# A nanobody against the helical face of FliS

The surface this nanobody covers is built from helices and mixes nonpolar side chains with polar and acidic ones. It belongs to FliS, a flagellar secretion chaperone from Clostridia.

Target sequence: MNNSYRAYMQSQVMTAPKEKLVIMMYDGILRFARGAKEACLRNDIEEANRNLIKAQSIVGELMGSLNFEAGDIAKSLFLLYDYMHRRLIEANVKKDPEIIEEVCGMAAELKEAWQQSLKALKEAPTEADAGG

Starting nanobody: QVQLVESGGGLVQVGGSLRLSCVVSGSPKFLLQMGWYRQAPGKRREMVADIFFTGSTNYAGSVKGRFTISRDNAKKTSYLQMNNVKPEDTGVYYCRLLNPQEYWGQGTQVTVSS

Structure prediction before any mutation:
């Protein structure tokens, strides 16, 4: 795990694992975006709108939770979340399932990256990460 | 295992042009942010250019208007077109991928001769 990623993870102040919350938020984006895609394909405009608004809200929460003192990883994530947010808005205006799938791909890759960081943390020696 | 391989470095005369390439291999299907950094002897590594997967770009002030970063998402490749090069552009150029993990290439030497 690189320094930027570790610094972001360590800047989260909580007794419960904050990284599991982030994974749950990506899962929420995926669930609501996929629900919206299905709704678009069956022309259920109200359901598509409702699900896309929920997905947008989760992305907004991710943007708002970034700690920019953690380095340029936070800036890069902000740019990605801002893009995902704008694409979800456009998907809702156009009811375009291809735009929804684009955002799903991004969320899935981010989830995988965070999950691998969690595995690395559980398998590392208890002191070595910080002291290296 | 993600690998970044730079190519295109070498000797170029002042005012000339050179094109650097960086190919990303390995597991990521999606490349969030690619960039080029450089390090001159005795100096810190500095950002030259960044390109986001949407095509949005940022440049260091010292290269703006002379260098152009671009990317080919299908080939997982970024390019740095260096025009009107100056002696100050001499250094080792490193490809960077931020995805969100950070990856670096081995670097390619660019030498600007007068």
């Amino acid at each position: 795990m690189n320094n930027s990623y570790r610094a972001y993870m360590q800047s989260q102040v909580m007794t419960a694992p904050k990284e599991k919350l982030v994974i749950m938020m990506y899962d929420g984006i995926l669930r609501f975006a996929r629900g919206a895609k299905e709704a678009c394909l069956r022309n259920d405009i109200e359901e598509a709108n409702r699900n896309l608004i929920k997905a947008q809200s989760i992305v907004g929460e991710l943007m708002g939770s970034l700690n920019f003192e953690a380095g340029d990883i936070a800036k890069s994530l902000f740019l990605l979340y801002d893009y995902m947010h704008r694409r979800l808005i456009e998907a809702n205006v156009k009811k375009d399932p291809e735009i929804i799938e684009e955002v799903c791909g991004m969320a899935a890759e981010l989830k995988e990256a965070w999950q691998q960081s969690l595995k690395a943390l559980k398998e590392a020696p208890t002191e070595a990460d910080a002291g290296g | 295992q993600v690998q970044l391989v730079e190519s295109g470095g070498g000797l170029v005369q002042v005012g000339g042009s050179l094109r650097l390439s960086c190919v990303v291999s390995g597991s990521p299907k999606f490349l969030l942010q690619m960039g080029w950094y450089r390090q001159a002897p005795g100096k810190r590594r500095e950002m030259v250019a960044d390109i986001f997967f949407t095509g949005s770009t940022n440049y260091a002030g010292s290269v703006k208007g002379r260098f152009t970063i671009s990317r080919d998402n299908a080939k997982k490749t970024s390019y740095l077109q260096m025009n009107n090069v100056k002696p100050e552009d001499t250094g080792v150029y490193y490809c960077r991928l931020l995805n969100p993990q950070e990856y670096w290439g081995q670097g390619t030497q660019v030498t600007v001769s007068s």

Every structure and outcome here is a computed prediction, and none has been checked in the laboratory. Residues are numbered sequentially along each chain, not by an antibody scheme. Each mutant is made from, and compared with, the best design so far, called the current lead.

## The binding loops: CDR1, CDR2 and CDR3

What does P100G do in the binder's CDR3?

Result: Predicted binding is reduced. Neither the starting design nor this mutant can be placed reliably on FliS, so contacts cannot explain the drop. Removing the proline ring may loosen the loop.

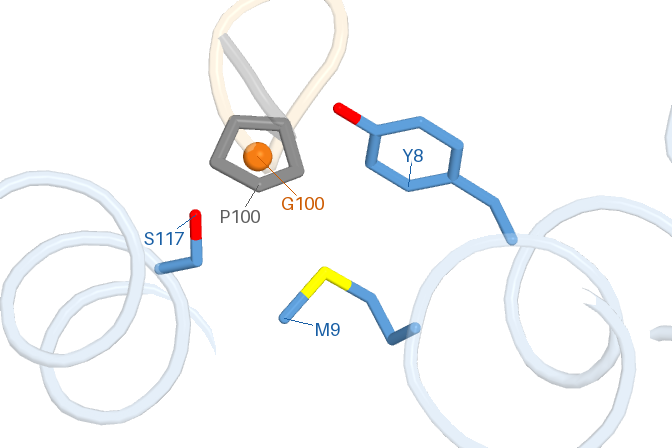
P100G near target Y8, M9 and S117, with the old binder laid onto the new pose (old side chain gray, new one orange, target residues blue). Throughout, dashed lines are the polar contacts of just the one model drawn; the description keeps to bonds found in a majority of the models.

How does P28R+F30A fare in CDR1?

Result: The mutant ranks lower. It adds a positive charge and removes an aromatic ring, but its position on the target remains uncertain, and neither swap can be blamed alone.

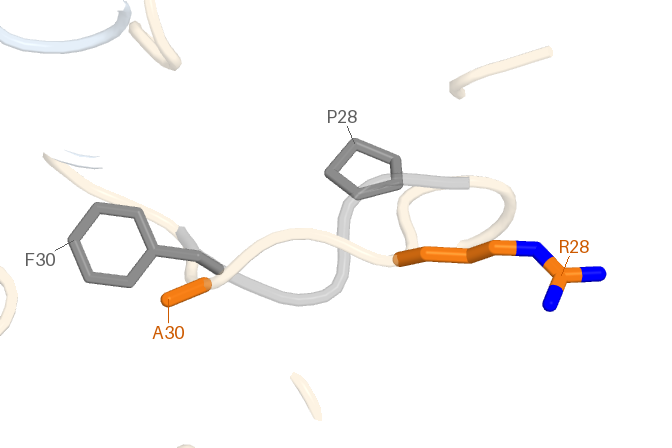
P28R+F30A, with the old binder laid onto the new pose and no target residue close enough to draw.

What happens when F53L puts a leucine in CDR2?

Result: Predicted affinity decreases. Both side chains are hydrophobic, so the ring's size or flat shape may matter, though there is no dependable pose to confirm this.

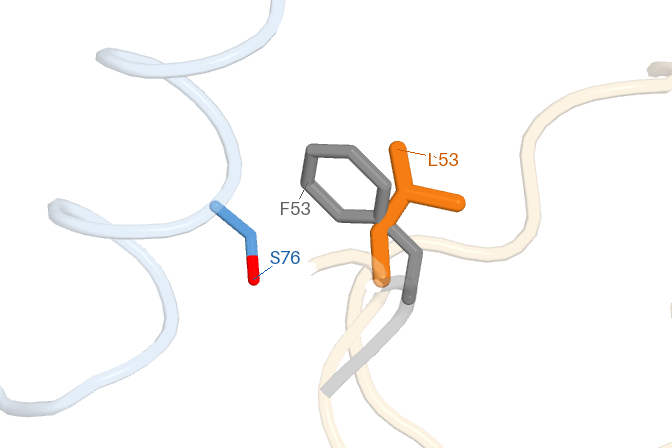
F53L near target S76, with the old binder laid onto the new pose.

What is the effect of P28H in CDR1?

Result: Predicted binding is essentially unchanged. Histidine leaves the docking as uncertain as proline does, and the starting design remains the current lead.

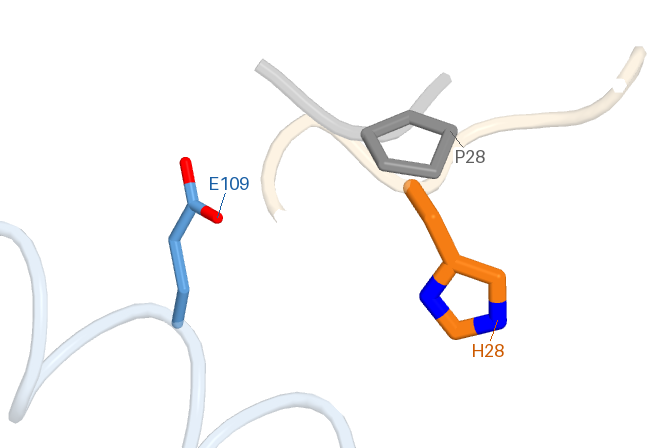
P28H beside target E109.

And what about P28G at the same position?

Result: Predicted binding is improved, and the mutant becomes the current lead. The nanobody now takes a well-defined pose, in which its G28 only grazes target E109. So light a contact hardly explains the gain. Since histidine also removes the proline yet brings no benefit, glycine's tiny size or backbone freedom probably lets CDR1 settle.

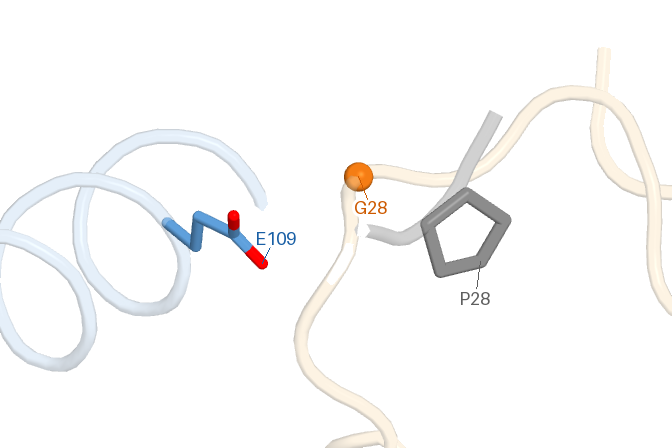
P28G beside target E109.

## CDR3 and its neighbouring loops

With G28 carried forward, what does P100F do in CDR3?

Result: Predicted affinity decreases sharply. In the current lead, binder P100 rests against target I73, A113 and W114; with phenylalanine, the pose becomes uncertain. Glycine also ranks lower here, suggesting that proline offers a useful mix of compact nonpolar surface and backbone restraint.

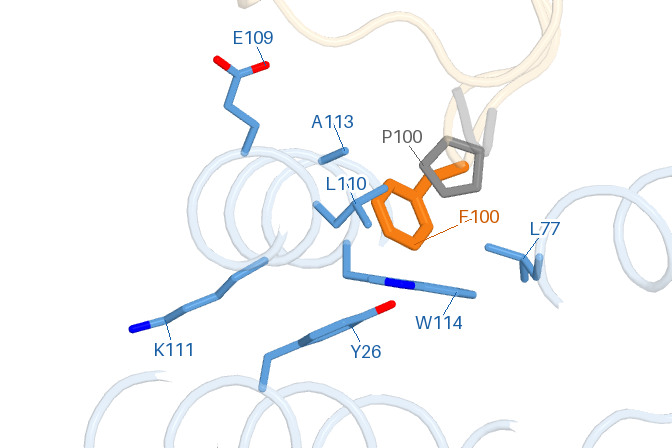
P100F laid onto the earlier design's pose, among target residues including L77, L110, A113 and W114.

How does K29A+F53L+Q101L, one swap in each loop, compare?

Result: It is expected to be a weaker binder, and it has no reliable placement. Before the swaps, binder K29 makes a backbone hydrogen bond to target E109, binder F53 lies against target L79, L80, Y83 and M106, and binder Q101 brushes target S117. F53L is a plausible contributor, given its effect on the starting design, but the other swaps may share the cost.

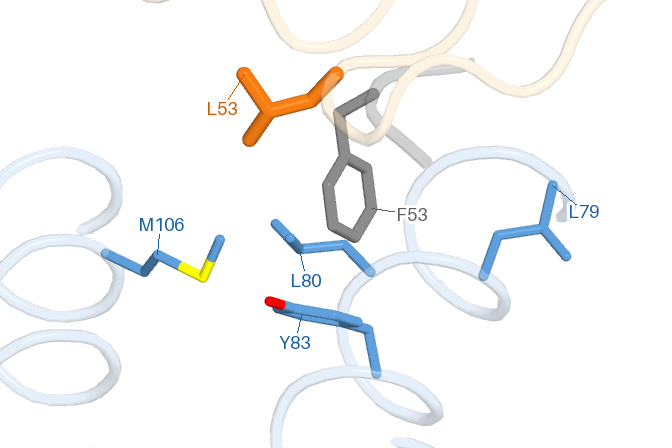
F53L with target L79, L80, Y83 and M106.

What follows from L32G+F52S+N58E in CDR1 and CDR2?

Result: The mutant ranks far lower and loses its defined pose. In the current lead, binder L32 covers target S76, L77 and L80, binder F52 meets target S76 and L79, and binder N58 just reaches target K75. Stripping two large hydrophobic side chains probably leaves this patch poorly covered, although the added charge cannot be judged separately.

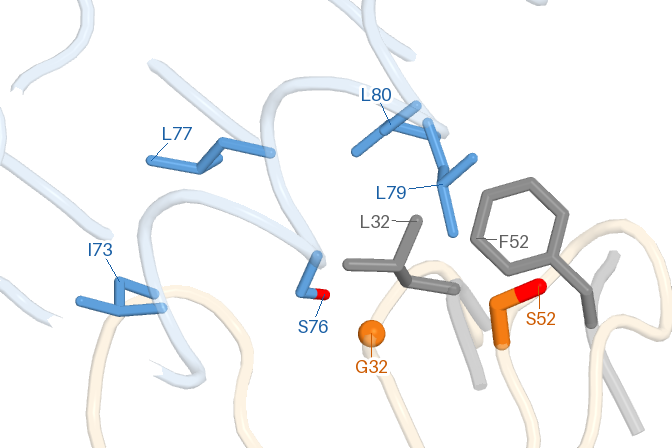
L32G+F52S with target I73, S76, L77, L79 and L80.

## The CDR2 and CDR3 sides of the interface

What does F53V do on its own in CDR2?

Result: Predicted binding is greatly reduced. The binder's phenylalanine spans target L79, L80, Y83 and M106, whereas the valine mutant cannot be docked with confidence. Both leucine and valine fall short at this position, so the broad hydrophobic patch appears to suit an aromatic ring better than a smaller aliphatic group.

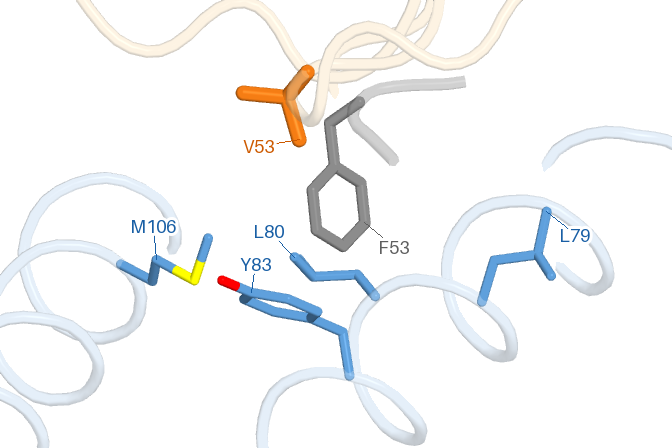
F53V with target L79, L80, Y83 and M106.

Where does G28Y+F52R+Q101P, spread over all three loops, rank?

Result: It ranks lower, with no settled pose. Binder G28 and Q101 lightly touch target E109 and S117, respectively, in the current lead, while binder F52 sits on target S76 and L79. The mutant gives up the helpful glycine, brings a charge near a target leucine and constrains CDR3; any of these could be responsible.

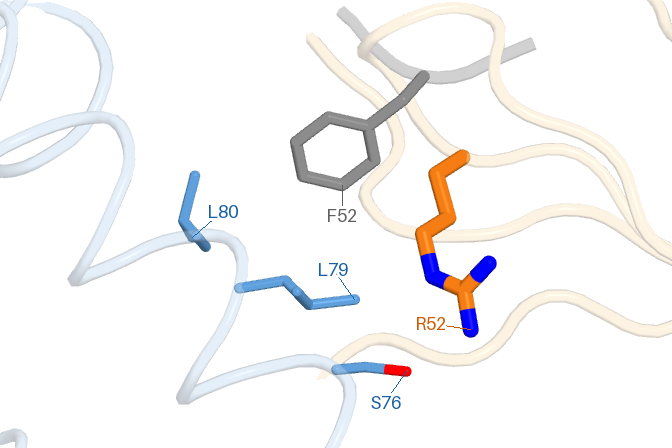
F52R with target S76, L79 and L80.

How does F52M+L98R+N99W fare across CDR2 and CDR3?

Result: Predicted affinity decreases steeply, and the placement becomes unreliable. The swaps replace the binder's F52 ring at target S76 and L79, its L98 against target D72 and I73, and its N99 at the edge of target A113. Arginine might seem a natural partner for acidic D72, but any such benefit may be outweighed by lost packing or the bulk of tryptophan.

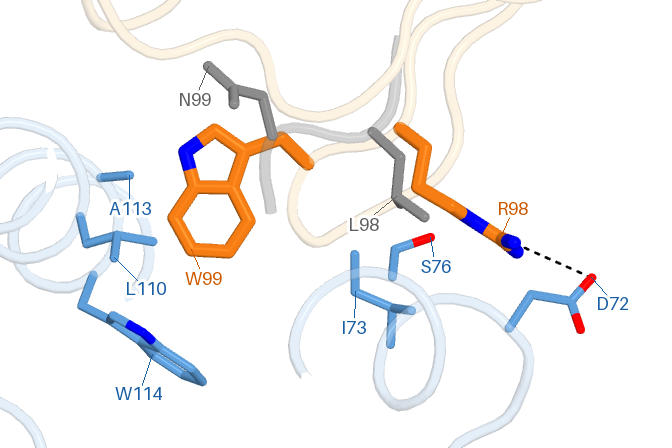
L98R+N99W with target D72, I73, S76, L110, A113 and W114.

What about F53M+N99Y in the same two loops?

Result: This mutant is expected to be a weaker binder. Flexible methionine replaces the binder's ring on target L79, L80, Y83 and M106, and tyrosine enlarges a residue that only skims target A113. No trustworthy pose emerges. The outcome fits a preference for F53 without isolating it.

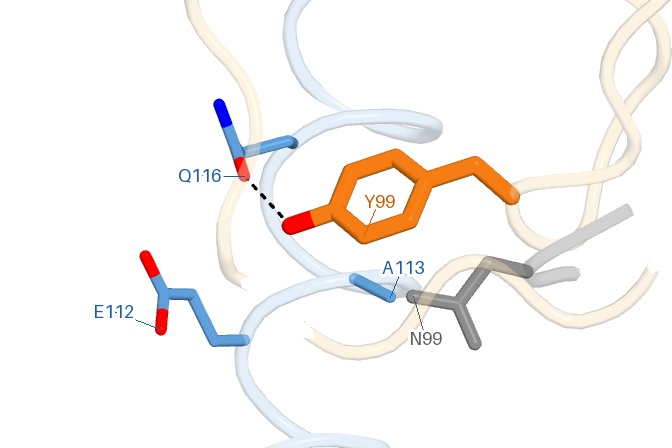
N99Y with target E112, A113 and Q116.

What does F52H+T54V do within CDR2?

Result: Predicted binding is greatly improved, making this the current lead. Binder H52 keeps phenylalanine's contacts with target S76 and L79, adds L80, and hydrogen-bonds to both the side chain and backbone of S76. Binder V54 rests on target Y83, where threonine has no consistent contact. Histidine seems to suit a serine among leucines by being both flat and polar, while valine trades a hydroxyl for a methyl beside an aromatic ring. Each swap's share of the gain is unknown.

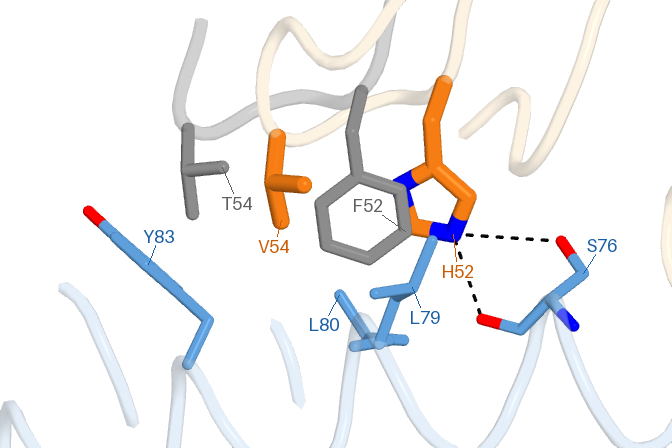
F52H+T54V with target S76, L79, L80 and Y83.

With H52 and V54 carried forward, how does P100F fare in CDR3?

Result: It ranks lower. This time the pose is defined: binder F100 retains target A113 and W114, gains L77 and L110, and loses I73. Binder G26 also gains a backbone hydrogen bond to target Q116. The added contacts do not translate into a better rank, perhaps because proline's loop shape or its fit against I73 matters more.

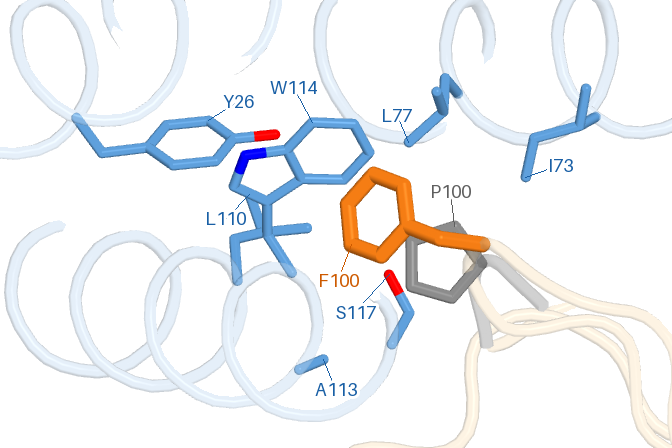
P100F among target residues including I73, L77, L110, A113 and W114.

## CDR1 and the base of CDR3

What is the effect of S27A+L32F+Q33L in CDR1?

Result: Predicted affinity increases, and the mutant takes over as the current lead. Binder A27 loses serine's faint contact with target Q116. Binder F32 lies on target L80 and L110, where leucine meets S76, L77 and L80. Binder L33 replaces glutamine's hydrogen bond to target S76 with simple packing.

The pose also shifts: binder F30 leaves target L80 and gains G105, binder V54 picks up target L79, and binder Q101 hydrogen-bonds to target S117. A better nonpolar fit and this reseating may together outweigh the lost hydrogen bond, but no single swap can claim the credit.

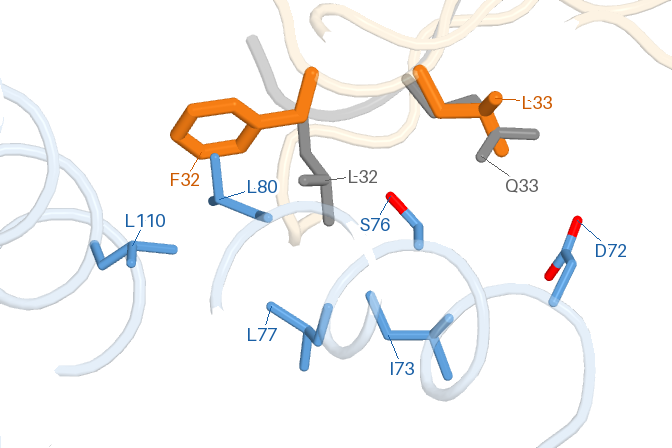
L32F+Q33L with target D72, I73, S76, L77, L80 and L110.

How does F30V+L98Q, in CDR1 and CDR3, compare?

Result: It is expected to be a much weaker binder, and its docking is uncertain. In the current lead, binder F30 lies over target G105, M106 and E109, with a backbone hydrogen bond to E109, and binder L98 presses against target D72 and I73. Shrinking one side chain and making the other polar may undermine both patches.

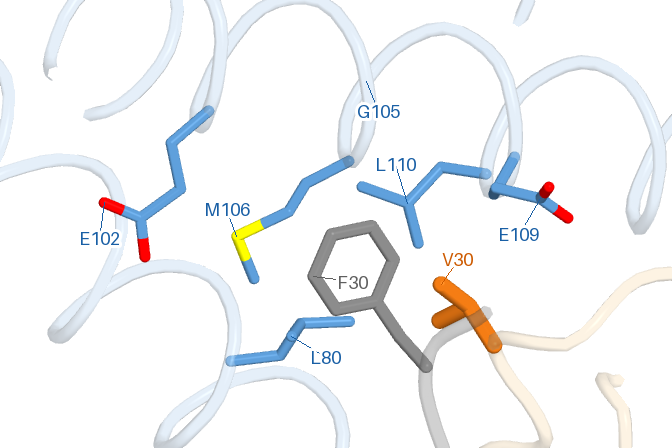
F30V with target L80, E102, G105, M106, E109 and L110.

What does L98Y do by itself in CDR3?

Result: The mutant ranks far lower. Binder Y98 touches target D72 and I73 just as leucine does, so the contacts do not explain the loss. Mutants carrying arginine or glutamine here also fare poorly, alongside other swaps, which is consistent with a preference for a moderately sized nonpolar side chain.

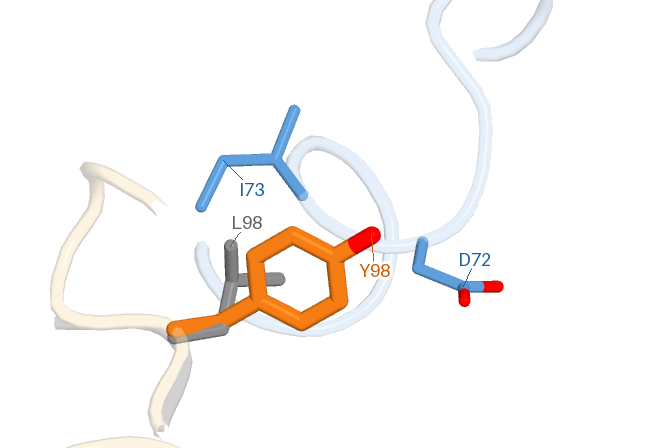
L98Y with target D72 and I73.

## The whole interface

The best design is S27A+P28G+L32F+Q33L+F52H+T54V. It ranks far higher than the start and has a confidently predicted interface.

Final nanobody: QVQLVESGGGLVQVGGSLRLSCVVSGAGKFLFLMGWYRQAPGKRREMVADIHFVGSTNYAGSVKGRFTISRDNAKKTSYLQMNNVKPEDTGVYYCRLLNPQEYWGQGTQVTVSS

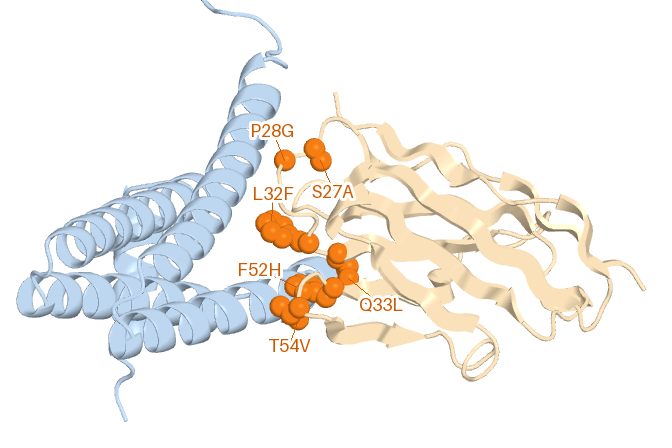
The final complex, with the target pale blue, the binder pale orange and side chains that differ from the start as orange spheres.

On the hydrophobic part of this face, the predictions favor aromatic rings supported by smaller nonpolar groups. Binder F30 covers target G105, M106 and E109, binder F32 meets target L80 and L110, and binder F53 meets target Y83 and M106. Beside them, binder V54 rests on target L79 and Y83. In CDR3, they favor leucine at binder position 98, against target D72 and I73, and proline at 100, against target I73, L110 and A113.

The target's polar groups find partners too. Target S76 hydrogen-bonds to binder H52, with binder L33 alongside, and target D72 forms a salt bridge with binder R96, a position never varied. Target E109 bonds to the backbone of binder K29 and F30, in a loop where glycine is favored at position 28. Binder Q101 bonds to target S117 and the backbone of A113.

The predictions argue against shrinking binder F53, replacing P100 with glycine or phenylalanine, and putting a bulkier or polar residue at position 98. Less directly, because the evidence comes from combined swaps, they also disfavor small side chains at binder positions 30, 32 and 52.